Researcher: The target is a DUF3006 domain-containing protein from Anaerobacillus: MLDIMKAVIDRFVDGELAVLLVGEEEKEYNVPIKDLPQGAKEGSIVNVTITDGTIVALQLLLEETNAQQNRMNEKLNQLKSRKRSNFKRN

The starting nanobody is: QVQLVESGGGLVQAGGSLRLSCAASGFTFSGRIIAWYRQAPGKQRELVAAIDDRGDTAYADFVKGRFTISRGNAKNTVYLQMNSLSVEDTAVYYCATSSKRPLSIDNAYWGQGTQVTVSS

Computed backbone of the complex, before any changes:
Amino acid sequence: MLDIMKAVIDRFVDGELAVLLVGEEEKEYNVPIKDLPQGAKEGSIVNVTITDGTIVALQLLLEETNAQQNRMNEKLNQLKSRKRSNFKRN
Amino acid sequence: QVQLVESGGGLVQAGGSLRLSCAASGFTFSGRIIAWYRQAPGKQRELVAAIDDRGDTAYADFVKGRFTISRGNAKNTVYLQMNSLSVEDTAVYYCATSSKRPLSIDNAYWGQGTQVTVSS
């Protein structure tokens, strides 16, 4: 059975494998880093096509990846602003 | 040399149907997939449907049962039957395959594309 599902690149292991968390159940799949599309990194959001437990197509979702990164950066900036304000209290 | 030629695009009213064809040459289907992608102006090229060498199929969520990917008897032709078309389906449609696994935008062989325009 062939399925298209959204995944996130969770982590790189031993410099050779990427662990992808696929679907809402976050099932782990391994993909050799050399087989990832250009620009893929930890935290990238991808569409994967899967048959018989094997990823047969993979597409980096640039818009969704960038949107997720921007949300994380905004959250970090808010935390840094609060921390800097506390530091200057004295 | 891998060659992919799309055809069957055109102008159609909303609610109408089109059948796209992809004539493929220069590769064997074994162990590969052929996929339809589409690209609307200002948007990223996105996967629409895929079919593998066993005839199993998959569809993007936005297809919602309206499209059917299939293979011709000659195995070198793949079709996309598109029903219940809406304005949001307006795009250039491409077929793609790759000698590498997994297929990706970076390693794909692409056709020239065929324009589908849906008017209200």

Modeller: All structures and binding effects here are computed estimates, and only experiments could confirm them.

Researcher: Numbering sequentially along each chain, what does D56V in the binder's CDR2 do?

Modeller: Predicted affinity falls. Asp56 only grazes target Met1 and Leu2, yet with valine the binder cannot be placed reliably. Such light contacts don't explain the loss. The starting design remains the template.

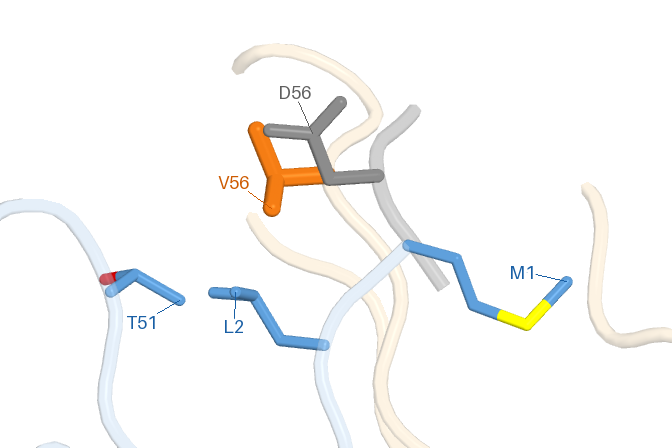
D56V near target Met1, Leu2 and Thr51, with the old side chain gray, the new one orange and target residues blue. Dashes in these pictures mark polar contacts in a single prediction; the text goes by what most predictions agree on, which may be fewer bonds.

Researcher: And R101S, in CDR3?

Modeller: It ranks better and becomes the template. Arg101 rests against target Val56, while serine just brushes target Asp35, Ile55 and Val56. A long, charged side chain may cost more than it contributes beside this hydrophobic strand.

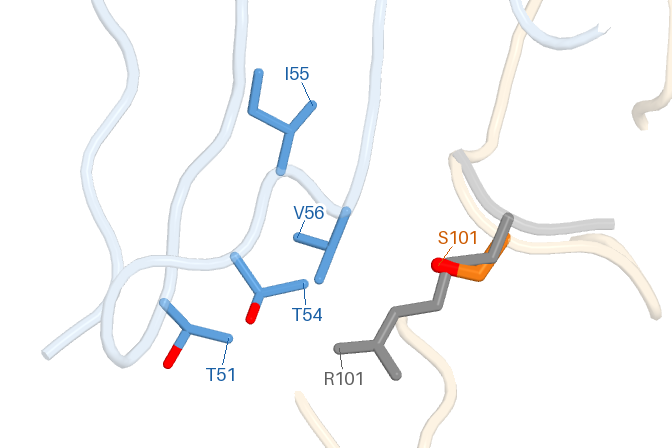
R101S beside target Thr54, Ile55 and Val56.

Researcher: What about D106T, further along that loop?

Modeller: The predicted effect is strongly negative, so Asp106 stays. It lies against target Gln38 and hydrogen-bonds to that loop residue's backbone, whereas the mutant has no dependable binding mode. Neutral, branched threonine probably cannot reproduce that interaction.

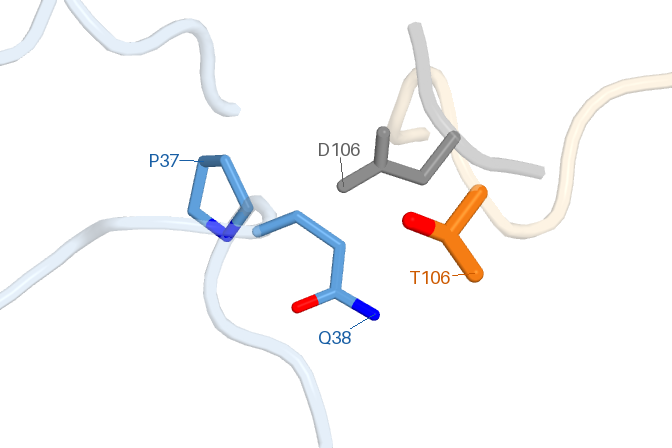
D106T with target Pro37 and Gln38.

Researcher: Suppose I33T in CDR1 comes with D56N and A58H in CDR2.

Modeller: That mutant ranks far worse, and its placement is uncertain. In the template, Ile33 meets target Val56, Asp56 skims target Met1 and Leu2, and Ala58 sits against target Leu2, Asp3 and Ile4. Lost hydrophobic contact or crowding by histidine could be responsible, but the changes can't be separated.

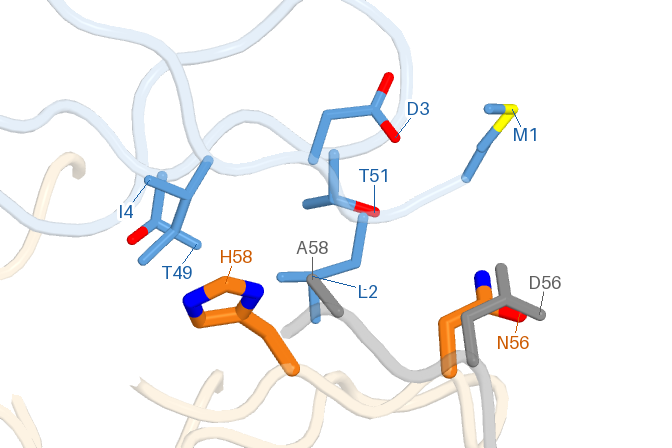
A58H and D56N near target Met1 through Ile4.

Researcher: How does G31N in CDR1 fare with D106G and N107K in CDR3?

Modeller: It underperforms in silico and yields no convincing complex. Binder Gly31 and Asn107 have no consistent target partners, so losing Asp106's bond to target Gln38 is a plausible cause, though not an isolated one.

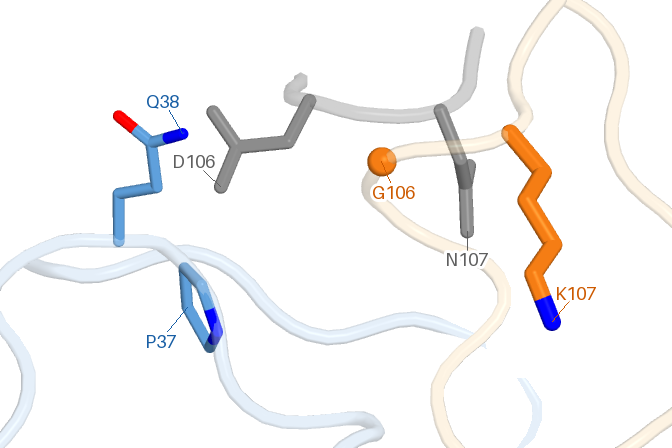
D106G and N107K, overlaid on the template's pose, by target Pro37 and Gln38.

Researcher: What happens with L103G in CDR3?

Modeller: Predicted affinity falls sharply. Leu103 makes backbone-to-backbone hydrogen bonds with target Val56 and Leu58 and leans on target Ala57. The mutant finds no reliable position. Glycine could form the same bonds, so the likelier problems are lost packing and a floppier loop.

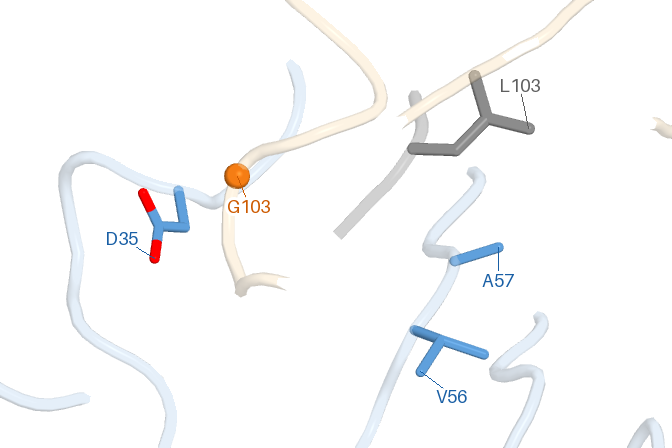
L103G, superimposed on the template's pose, with target Asp35, Val56 and Ala57.

Researcher: And D52L and Y59V in CDR2, plus P102T in CDR3?

Modeller: Together they rank far worse, leaving the binding mode unresolved. Binder Asp52 lightly touches target Leu2 and Thr51, and binder Tyr59 grazes target Ile4. Pro102 nestles against target Asp35 and Ile55 through Leu58. Polar threonine might suit that largely hydrophobic patch poorly, but any of the changes could contribute.

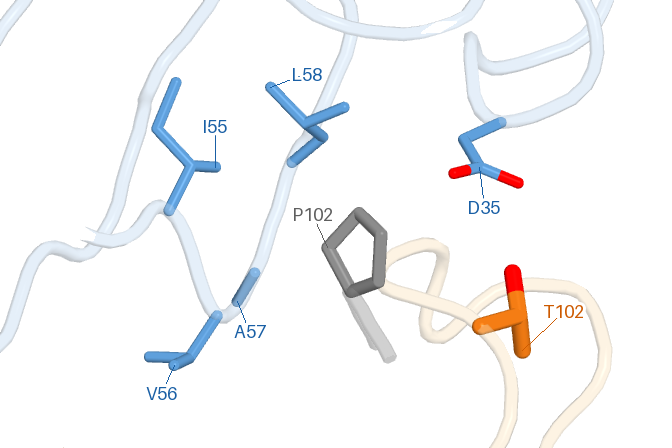
P102T, placed on the template's pose, against target Asp35 and Ile55 through Leu58.

Researcher: What does A58G do in CDR2?

Modeller: Predicted affinity rises, and Gly58 joins Ser101 in the template. Alanine presses on target Leu2, Asp3 and Ile4, while glycine hardly reaches Leu2 and Ile4. Its neighbours engage instead: binder Asp52 packs against target Leu2, Asp56 against target Met1, and Thr57 forms a backbone-to-backbone hydrogen bond with target Leu2. Removing the methyl seems to let CDR2 settle closer, although framework Leu47 loses its backbone bond to target Gln59.

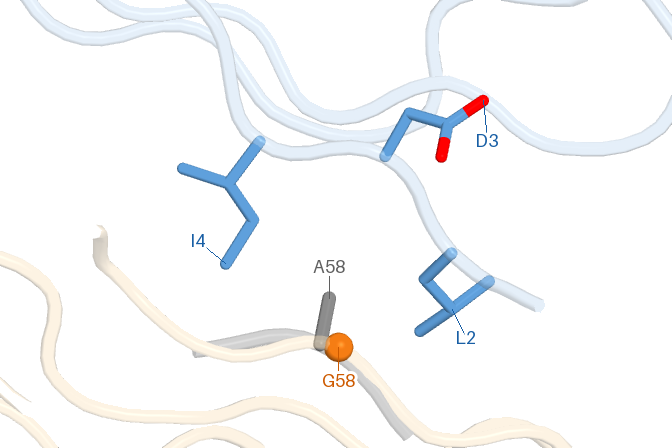
A58G beside target Leu2, Asp3 and Ile4.

Researcher: Back in CDR3, how about P102L?

Modeller: The predicted effect is negative, so proline stays. Leucine covers the same target residues, Asp35 and Ile55 through Leu58, and binder Asp106 gains contact with target Pro37. The contacts don't account for the decline.

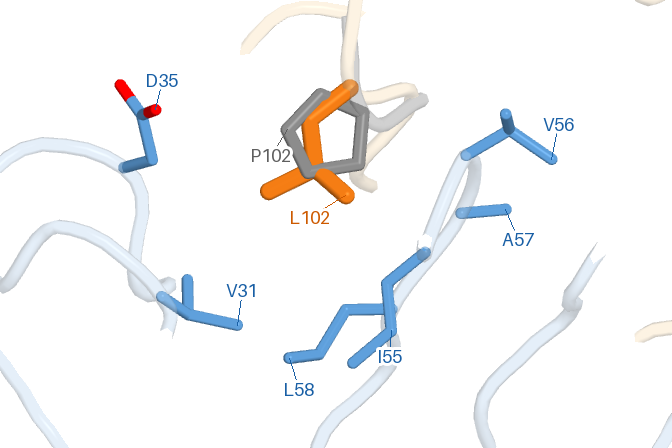
P102L among target Val31, Asp35 and Ile55 through Leu58.

Researcher: What if D56L and G58A in CDR2 accompany S101R in CDR3?

Modeller: That mutant underperforms badly in silico. Leu56 trades aspartate's packing against target Met1 and Leu2 for faint contact with Met1 and Thr51. Ala58 again presses on target Leu2 through Ile4, and Arg101, like serine, only skims the target. Binder Leu47 regains its bond to target Gln59, but Thr57 loses its bond to target Leu2. Two favorable changes are undone here, so leucine's share is unclear.

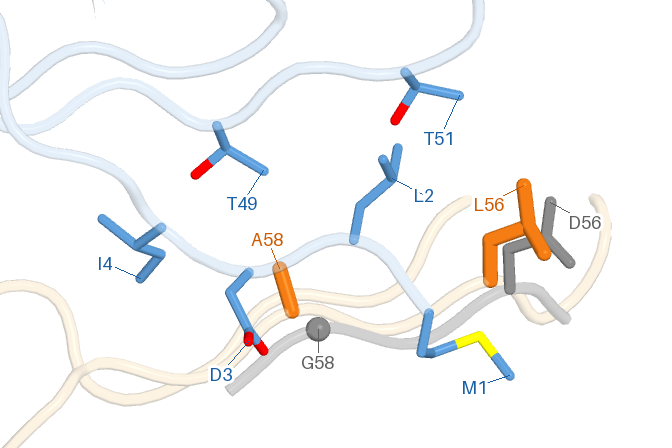
D56L and G58A with target Met1 through Ile4 and Thr51.

Researcher: And P102I in CDR3?

Modeller: It ranks about the same, and the template is unchanged. Isoleucine keeps proline's contacts with target Ile55 through Leu58 but not Asp35. Binder Asp52 gains a hydrogen bond to target Thr51, and Asp106 meets target Pro37. The ring appears dispensable, though leucine's result suggests that shape matters.

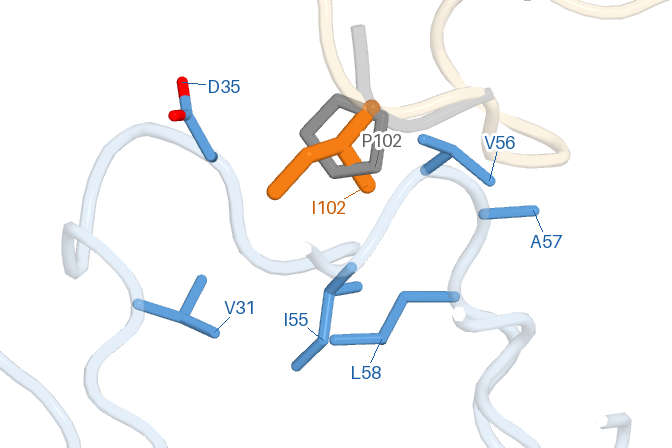
P102I near target Val31, Asp35 and Ile55 through Leu58.

Researcher: What about S104T, in the same loop?

Modeller: The predicted effect is positive, and Thr104 is carried forward. Serine grazes target Leu58, and threonine grazes target Asp35 as well. Its extra methyl may fill a little space or steady the loop, but these contacts are too faint to tell.

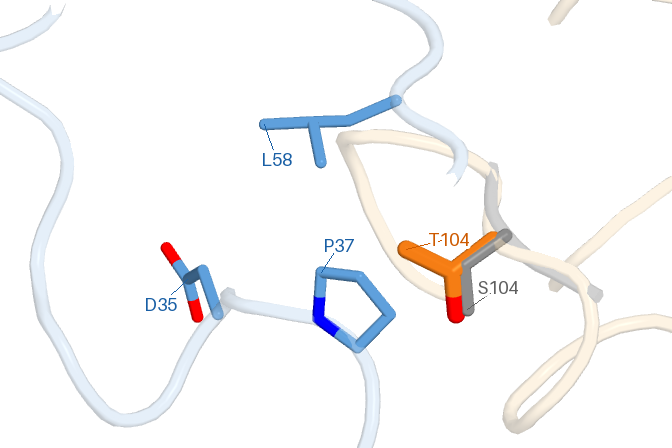
S104T with target Asp35, Pro37 and Leu58.

Researcher: How does I33N in CDR1 compare?

Modeller: Predicted affinity falls steeply. Ile33 sits against target Val56, and with asparagine no trustworthy complex emerges. A polar amide is probably a poor partner for valine's hydrocarbon side chain.

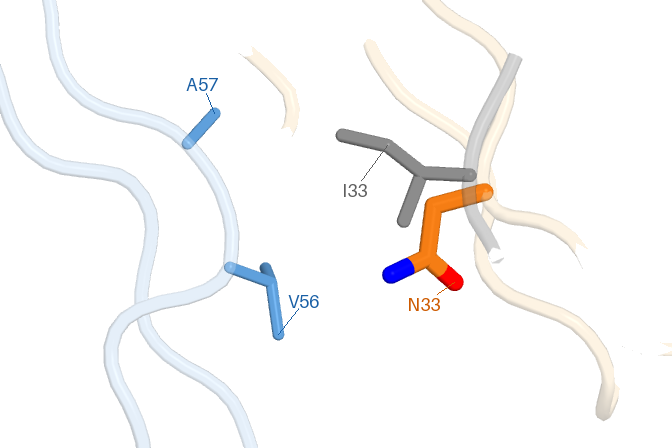
I33N, overlaid on the template's pose, by target Val56 and Ala57.

Researcher: Take D56L and G58D in CDR2 with P102T in CDR3.

Modeller: This ranks far worse, with no settled placement. The template has Asp56 against target Met1 and Leu2, Gly58 close to target Leu2 and Ile4, and Pro102 on the strand around target Val56. Bulk and charge at binder position 58 could obstruct CDR2, but none of these changes appears alone.

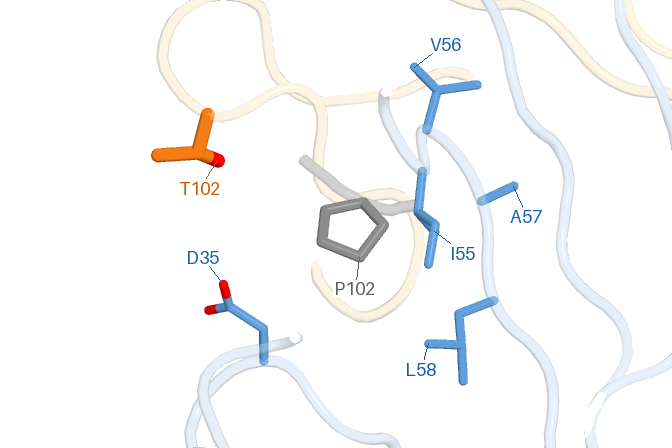
P102T, superimposed on the template's pose, beside target Asp35 and Ile55 through Leu58.

Researcher: And I33L in CDR1?

Modeller: Predicted affinity is about level, so Ile33 stays. Both side chains rest on target Val56, suggesting that hydrophobic character matters more here than the branching pattern.

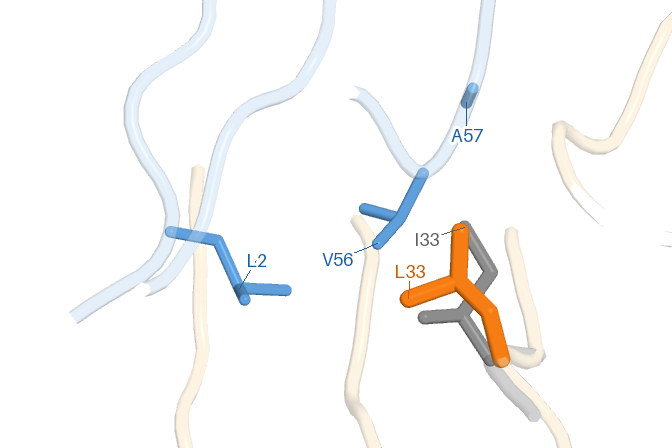
I33L near target Leu2, Val56 and Ala57.

Researcher: What does I33L give alongside P102I and I105D in CDR3?

Modeller: The combination outperforms the template in silico and replaces it. Leu33 still meets target Val56, and Ile102 covers target Ile55 through Leu58 while giving up Asp35. Asp105 keeps isoleucine's contact with target Gln59 and adds a hydrogen bond to it, and binder Thr104 gains packing against target Pro37. I33L and P102I are each neutral in their earlier comparisons, but I105D never appears alone, so the gain belongs to the set.

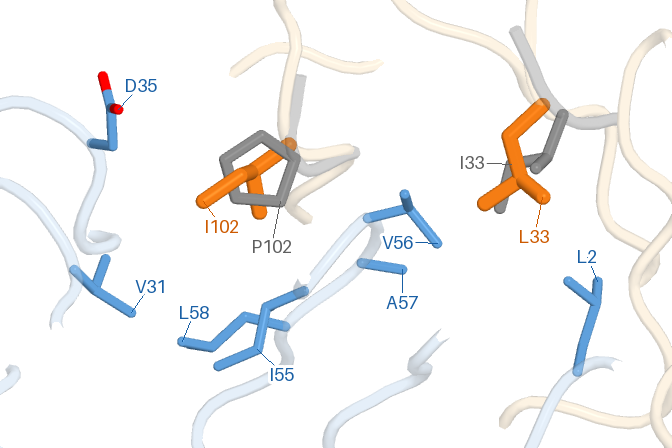
P102I and I33L with target Leu2, Asp35 and Ile55 through Leu58.

Researcher: What follows from D105L in CDR3?

Modeller: The predicted effect is roughly neutral, and Asp105 stays. Leucine lies against target Gln59 without the hydrogen bond, and binder Thr104 loses its packing against target Pro37 and Leu58. That bond therefore seems inessential.

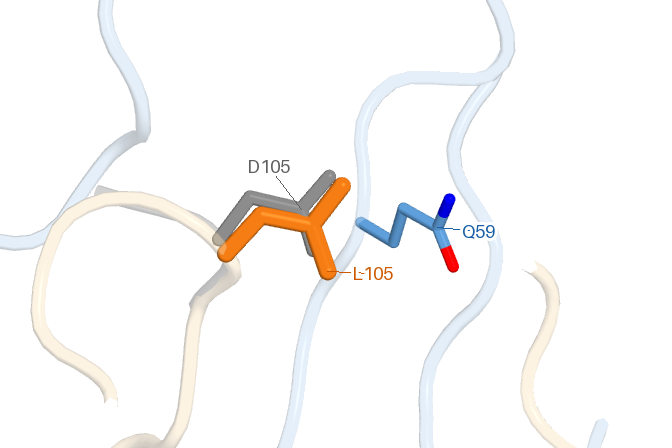
D105L beside target Gln59.

Researcher: Which design is best overall?

Modeller: The one carrying I33L, A58G, R101S, P102I, S104T and I105D. It ranks far better than the start, with a confidently predicted interface. Its sequence is: QVQLVESGGGLVQAGGSLRLSCAASGFTFSGRLIAWYRQAPGKQRELVAAIDDRGDTGYADFVKGRFTISRGNAKNTVYLQMNSLSVEDTAVYYCATSSKSILTDDNAYWGQGTQVTVSS

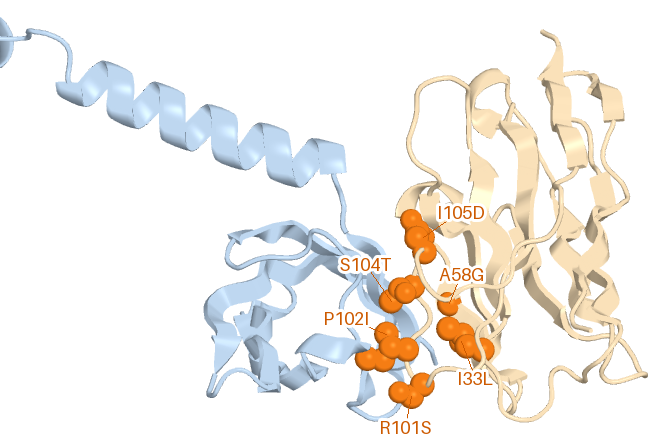
The whole final complex, with the target pale blue, the binder pale orange and side chains that differ from the start as orange spheres.

Researcher: So what does this target want from a binder?

Modeller: The predictions favor hydrophobic cover for the target strand from Ile55 to Leu58: isoleucine or leucine at binder position 33, proline or isoleucine at 102, and Leu103 with its backbone pairing. They also favor a small serine at 101, threonine at 104, and Asp106 bonded to the backbone of target Gln38. Binder position 105 accepts aspartate or leucine.

In CDR2, they favor Asp56 and Gly58, with Thr57 pairing with target Leu2. Binder Arg54 forms a salt bridge with target Asp52, and framework Gln44 and Arg45 hydrogen-bond around target Gln59 to Leu62, though no mutant tests them.

The changes to avoid, as predicted, are asparagine at binder position 33, valine at 56, leucine at 102, glycine at 103 and threonine at 106, and probably any side chain at 58.